# Side-chain requirements of a minibinder against very short patch repair endonuclease

The site on bacterial very short patch repair endonuclease posed a mixed chemical problem. Tryptophans and a phenylalanine lay among many lysines and arginines and a few acidic residues, so a binder had to cover nonpolar surface while accommodating charges of both signs. All structures and binding effects described here were computed, and none was tested experimentally.

Target sequence: MSPEKRSAVMARIKGRDTGPERAVAEALRARGWDFETHARDLPGRPDILFREAGVAVFVDGDFWHGWKFPQWKDKLSEKWEAKIEANRQRDARNFRRLRRAGWRVVRIWEHQIGRDLPACIARIESLLPPCDGACIGSVTTRG

Starting binder sequence: MSSKEKIEELKEILRIGMRALYEIAIMIYEDEDPEEVMEDYMELKEFVINVLEEYLEEEEKLQ

The two are predicted to dock like this:
Amino acid sequence: MSPEKRSAVMARIKGRDTGPERAVAEALRARGWDFETHARDLPGRPDILFREAGVAVFVDGDFWHGWKFPQWKDKLSEKWEAKIEANRQRDARNFRRLRRAGWRVVRIWEHQIGRDLPACIARIESLLPPCDGACIGSVTTRG
Amino acid sequence: MSSKEKIEELKEILRIGMRALYEIAIMIYEDEDPEEVMEDYMELKEFVINVLEEYLEEEEKLQ
Repeated sequence: MSPEKRSAVMARIKGRDTGPERAVAEALRARGWDFETHARDLPGRPDILFREAGVAVFVDGDFWHGWKFPQWKDKLSEKWEAKIEANRQRDARNFRRLRRAGWRVVRIWEHQIGRDLPACIARIESLLPPCDGACIGSVTTRG
Repeated sequence: MSSKEKIEELKEILRIGMRALYEIAIMIYEDEDPEEVMEDYMELKEFVINVLEEYLEEEEKLQ
């Protein structure tokens, strides 16, 4: 592949992928929700946080966080197996800490976003206060 | 486990690996100093190739 062709291919790839986390955040904002992103004061630094509602959302990559890891872990090198397993164990500890502190934790895998983003949003919304339009955006502003 | 069930598992694993390989390729293209990321890319590429080979072998059994 020529250098020029390789550069063109990579540019198209970058332009196509806006990030699963960004897609979820944009969809939530379009529906009128107000939330924090990348909260640094909580275990695992949730990607999206509804602080008043007590809901923490994690948007996790399938490979990096081990979606169905028992089915494929033995196909990895020892280095990679240990790396993914450590991520899985750290995730479990962080989710447990959050739940013990009263948070409701939603994990959304990246393939679920690509398959059915509306379903992912519905899962998040099912944990938020009922909203008749009066609750969204007008009273949940954070100082 | 049946060969058909194993094939479906391998297809899922292949999807997972191919996505990760794509993401690393993007990071290599964007990285100012890609040496460490390139090593990860080469190792992940080997993983994906091995899964693909296993999938093809398993499909051949179902001829």

The 63-residue binder contacted the target through two helices. Each variant was made from the current lead, initially the starting design, and compared with it.

(1) Binder Ala20, which rested against target Phe63 from helix 1, was changed to Gly. The variant was predicted to be a better binder and became the current lead. Gly20 only grazed Phe63, but binder Ile24 and Asp40 gained contacts with target Trp80, while binder Glu43 moved its hydrogen bond from Trp80 to target Ser77. Removing the methyl group may have let the helices settle more favorably.

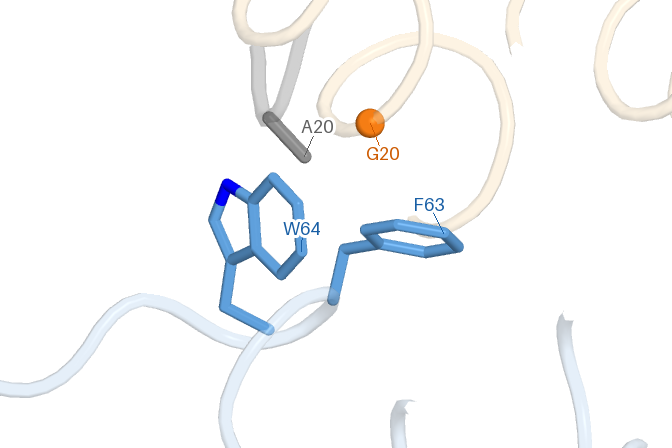
Ala20 to Gly beside target Phe63 and Trp64, with the old side chain in gray, the new residue in orange and target residues in blue. Only one of the repeated predictions is pictured each time, with dashes for its possible hydrogen bonds; the text follows the consensus of the predictions, so the two can differ.

(2) Glu9 to Leu replaced a helix 1 residue in marginal contact with target Gln71. The model indicated that binding would be compromised. Leu9 did pack against Gln71, but a nonpolar contact with a polar side chain may not have repaid the loss of a well-solvated glutamate.

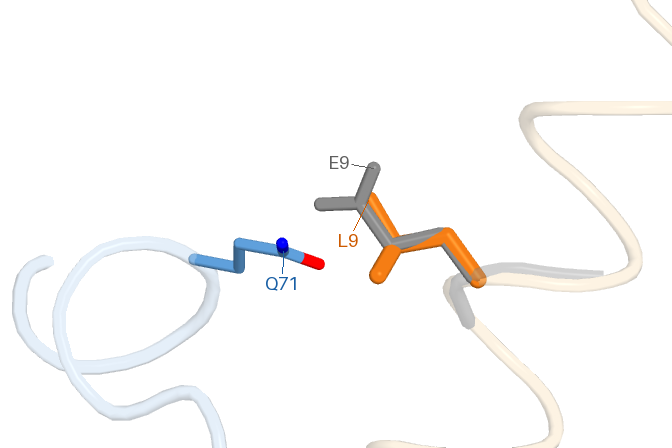
Glu9 to Leu near target Gln71, with the old binder superimposed on the new pose.

(3) Glu12 to Tyr altered a helix 1 residue that hydrogen-bonded to target Trp67. The expected effect on affinity was strongly detrimental. No reliable binding pose emerged, suggesting that a bulky phenol could not stand in for the carboxylate.

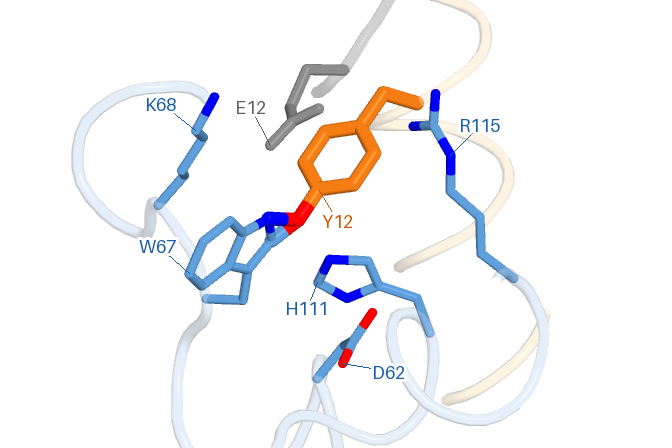
Glu12 to Tyr among target Asp62, Trp67, Lys68, His111 and Arg115.

(4) Arg15 to Lys changed the helix 1 residue that formed a salt bridge with target Asp62. Introducing it greatly decreased predicted affinity. Lys15 held no persistent contact and the binder shifted. Positive charge alone was apparently insufficient without the reach and hydrogen-bonding geometry of arginine.

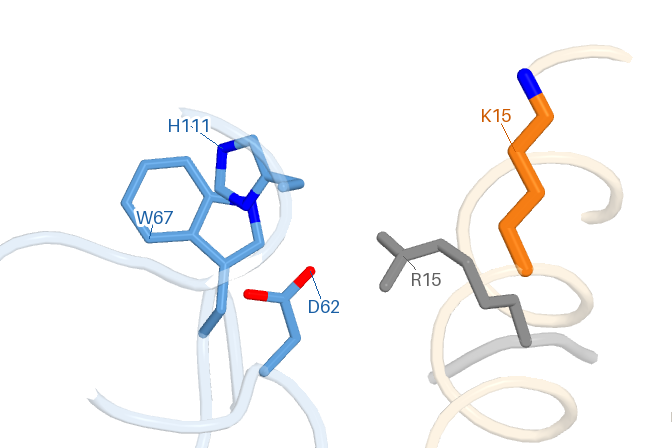
Arg15 to Lys with target Asp62, Trp67 and His111.

(5) In helix 2, Glu43 to Gln neutralized a side chain that hydrogen-bonded to target Ser77. This sequence was predicted to bind more loosely. Gln43 kept the bond and also packed against Ser77, so the penalty plausibly came from losing negative charge near target Lys79.

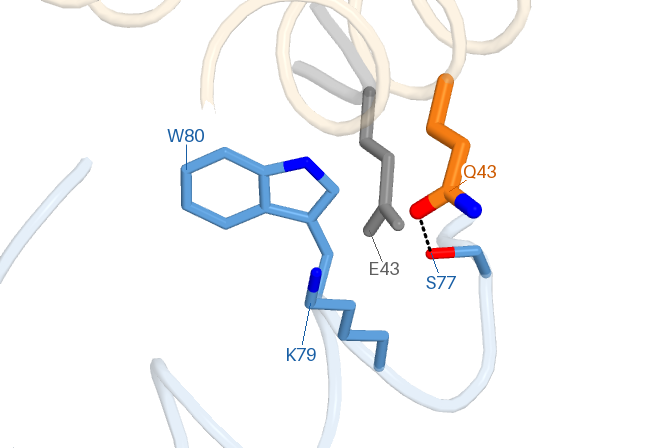
Glu43 to Gln with target Ser77, Lys79 and Trp80.

(6) Binder Leu10, which lightly brushed target Lys75 from helix 1, was changed to Arg. Modeled binding was sharply diminished. Arg10 found no lasting partner, and packing was lost between binder Ile13 and target Lys75 and between binder Arg19 and target Glu110. Repulsion from Lys75 was a possible cause.

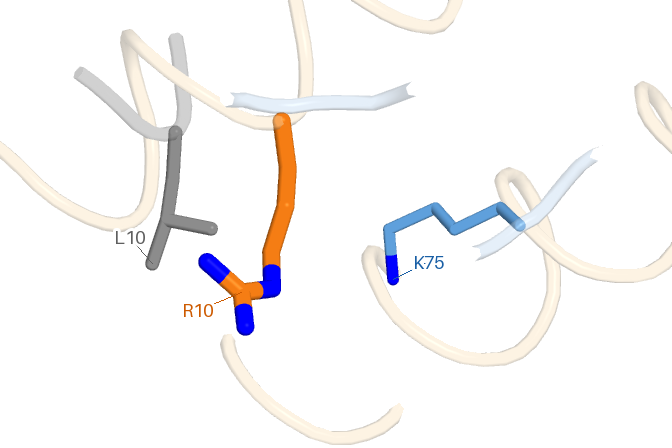
Leu10 to Arg beside target Lys75.

(7) Phe47 to Val replaced a helix 2 ring that lay against target Trp72, Lys75 and Leu76. The variant was predicted to be a much worse binder. Val47 retained the latter two contacts but lost Trp72, while binder Val51 gained contact with Lys75. The short, branched side chain probably lacked reach, and valine is also a poor helix former.

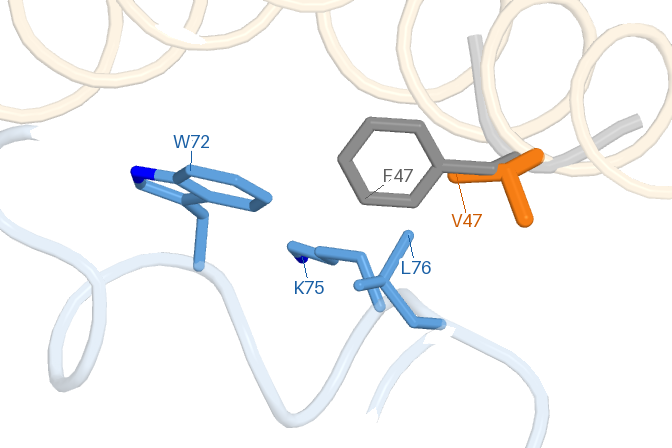
Phe47 to Val with target Trp72, Lys75 and Leu76.

(8) Glu43 to Trp exchanged the binder's hydrogen-bond partner for target Ser77 for an indole. Binding was expected to be severely compromised. The complex could not be modeled with confidence, perhaps because a large, uncharged ring suited this polar position poorly.

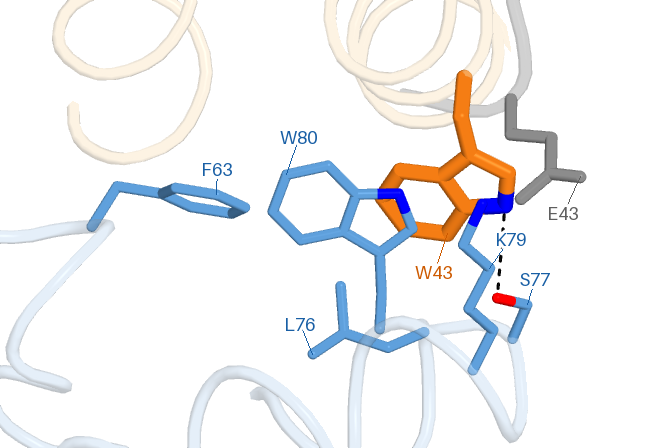
Glu43 to Trp among target Phe63, Leu76, Ser77, Lys79 and Trp80.

(9) Binder Ile16, seated in helix 1 against target Asp62, Phe63 and Trp72, was changed to Glu. The computed effect on affinity was highly detrimental, and no dependable pose was found. The mutation would presumably have buried a carboxylate against aromatic rings and next to another acid.

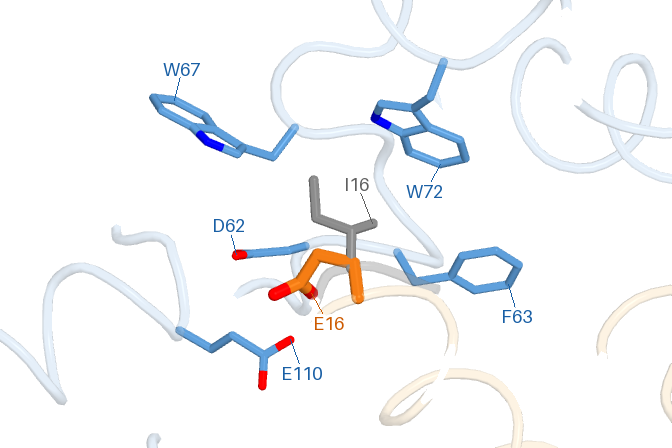
Ile16 to Glu, superimposed on the earlier pose, with target Asp62, Phe63, Trp67, Trp72 and Glu110.

(10) Ile28 to Val shortened a helix 1 residue with no sustained target contact. Introducing it left predicted affinity about the same, and it was not carried forward. Val28 likewise made no contact, which probably explained the tolerance, although the pose shifted and binder Met27 met target Ile13.

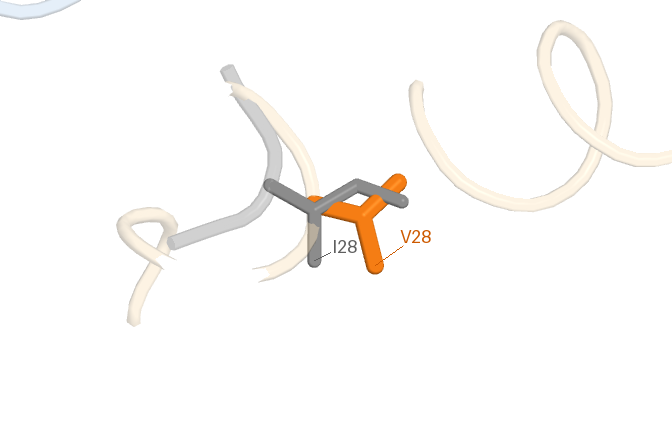
Ile28 to Val, with the old binder superimposed on the new pose and no target residue near enough to draw.

(11) Arg15 to Leu put a nonpolar side chain at the binder position paired with target Asp62. This sequence was predicted to bind far more loosely. Leu15 did not engage the target, and binder Arg19 took over the salt bridge to Asp62, apparently an inadequate substitute.

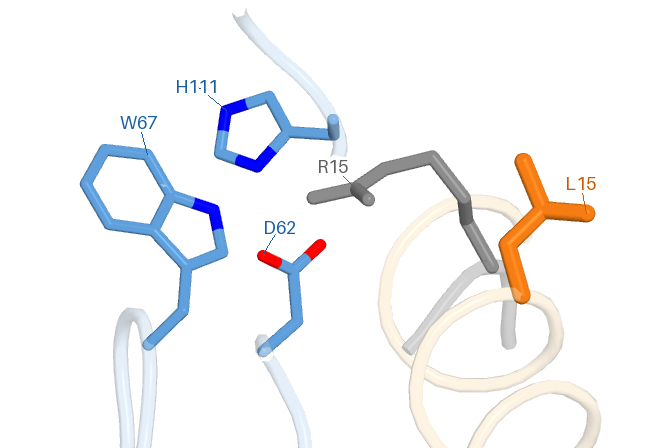
Arg15 to Leu with target Asp62, Trp67 and His111.

(12) Gly17 to Met added a side chain at a helix 1 position that had no stable target contact. Modeled binding was enhanced, and the variant became the current lead. Met17 packed against target Lys75, probably filling vacant space along the lysine's hydrocarbon stem. Among other adjustments, binder Ile26 reached target Ile13, binder Glu43 returned its hydrogen bond to target Trp80, and binder Glu12 lost its bond to target Trp67.

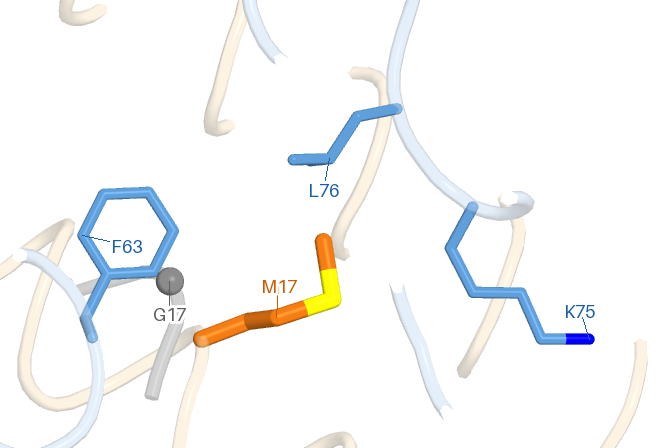
Gly17 to Met with target Phe63, Lys75 and Leu76.

(13) Binder Glu43, now salt-bridged to target Lys79 and hydrogen-bonded to target Trp80, was changed to Met. The prediction was a much worse binder, with no well-defined pose. Methionine could replace neither polar interaction, and the results with Gln, Trp and Met together suggested a preference for a carboxylate here.

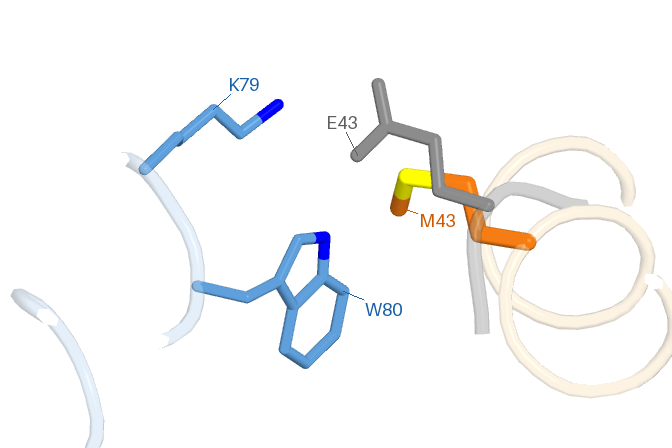
Glu43 to Met, superimposed on the earlier pose, with target Lys79 and Trp80.

(14) Three binder mutations were combined: Glu30 to Tyr, Glu32 to Pro and Phe47 to Lys. Glu30 in helix 1 had made a backbone hydrogen bond to target Arg12, Glu32 in the loop had no regular partner, and Phe47 now lay against target Leu76, Ser77 and Trp80. Binding was expected to improve, and the variant became the current lead. Tyr30 kept the backbone bond, packed against target Ile13 and Arg16, and hydrogen-bonded to Arg16. Pro32 skimmed Arg12, while Lys47 retained Leu76 and Ser77, perhaps supplying length that valine had lacked. Binder Glu23 and Ile24 lost contact with target Trp64, and binder Glu43 traded its salt bridge for a hydrogen bond to Ser77. The tyrosine contacts offered a plausible explanation, but no mutation was tested alone.

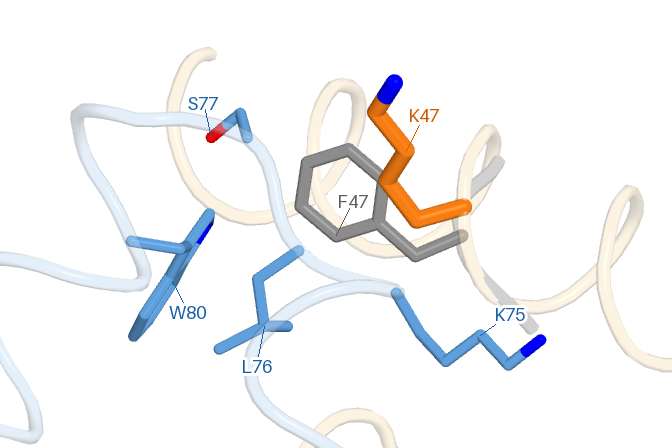
Phe47 to Lys with target Lys75, Leu76, Ser77 and Trp80.

(15) Glu9 to Leu was repeated in the current lead, where Glu9 still only grazed target Gln71. The predicted effect on affinity was strongly detrimental, and this time the binder could not be placed reliably. The contacts did not explain the larger penalty.

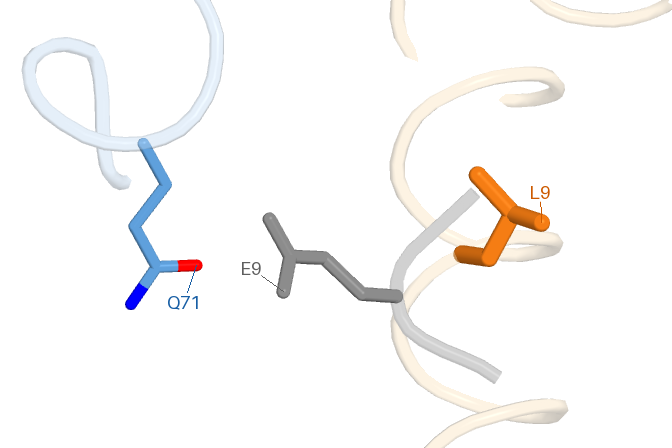
Glu9 to Leu, superimposed on the earlier pose, near target Gln71.

(16) Glu23 to Pro and Ile26 to Leu in helix 1 were combined with Leu44 to Lys in helix 2. Glu23 had been close to the like charge of target Glu110, Ile26 had touched target Ile13, and Leu44 had covered target Phe63 and Trp80. Introducing the set greatly decreased predicted affinity and left no trustworthy pose. Proline may have disrupted the helix, or lysine may have buried a charge against the rings, but the contributions could not be separated.

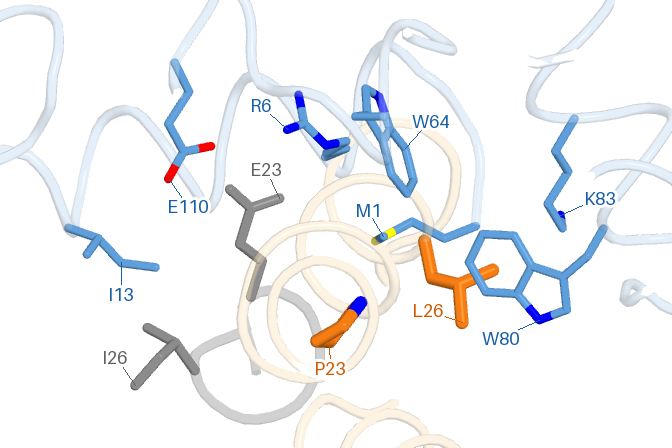
Glu23 to Pro and Ile26 to Leu, superimposed on the earlier pose, with target residues including Ile13, Trp64, Trp80 and Glu110.

The best design overall was variant 14, which carried Gly17 to Met, Ala20 to Gly, Glu30 to Tyr, Glu32 to Pro and Phe47 to Lys. It was predicted to bind far better than the starting design, with a confidently modeled interface.

Final binder sequence: MSSKEKIEELKEILRIMMRGLYEIAIMIYYDPDPEEVMEDYMELKEKVINVLEEYLEEEEKLQ

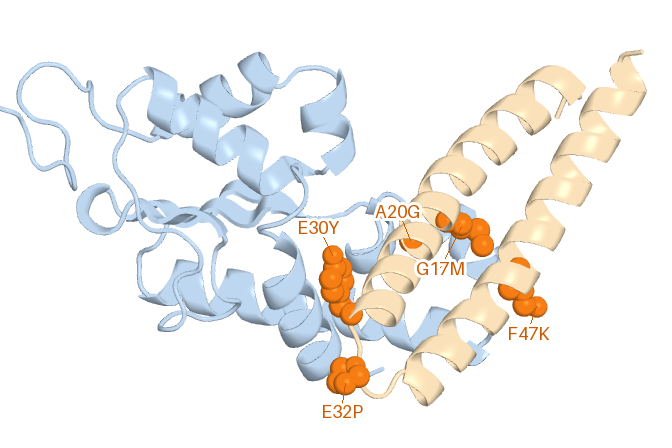
The final complex, with the target in pale blue, the binder in pale orange and side chains that differ from the start as orange spheres.

Overall, the predictions favored a nonpolar binder face, with Ile13, Ile16, Ile24 and Leu44 covering the patch formed by target Phe63, Trp72 and Trp80, although only Ile16 was mutated alone. Nearby, they preferred glycine at binder position 20 and methionine at 17. Position 47 appeared to need a long side chain, and Tyr30 extended the interface as part of a favorable combination.

Around this face, the predictions favored specific polar residues: binder Arg15 opposite target Asp62, and glutamate at binder positions 9, 12 and 43. Salt bridges from binder Arg19, Asp40 and Glu54 completed the modeled interface, but these residues were never varied. The predictions argued against placing charge on the aromatic patch, putting arginine at binder position 10 beside target Lys75, shortening position 47, and exchanging the key charged residues even for close analogs.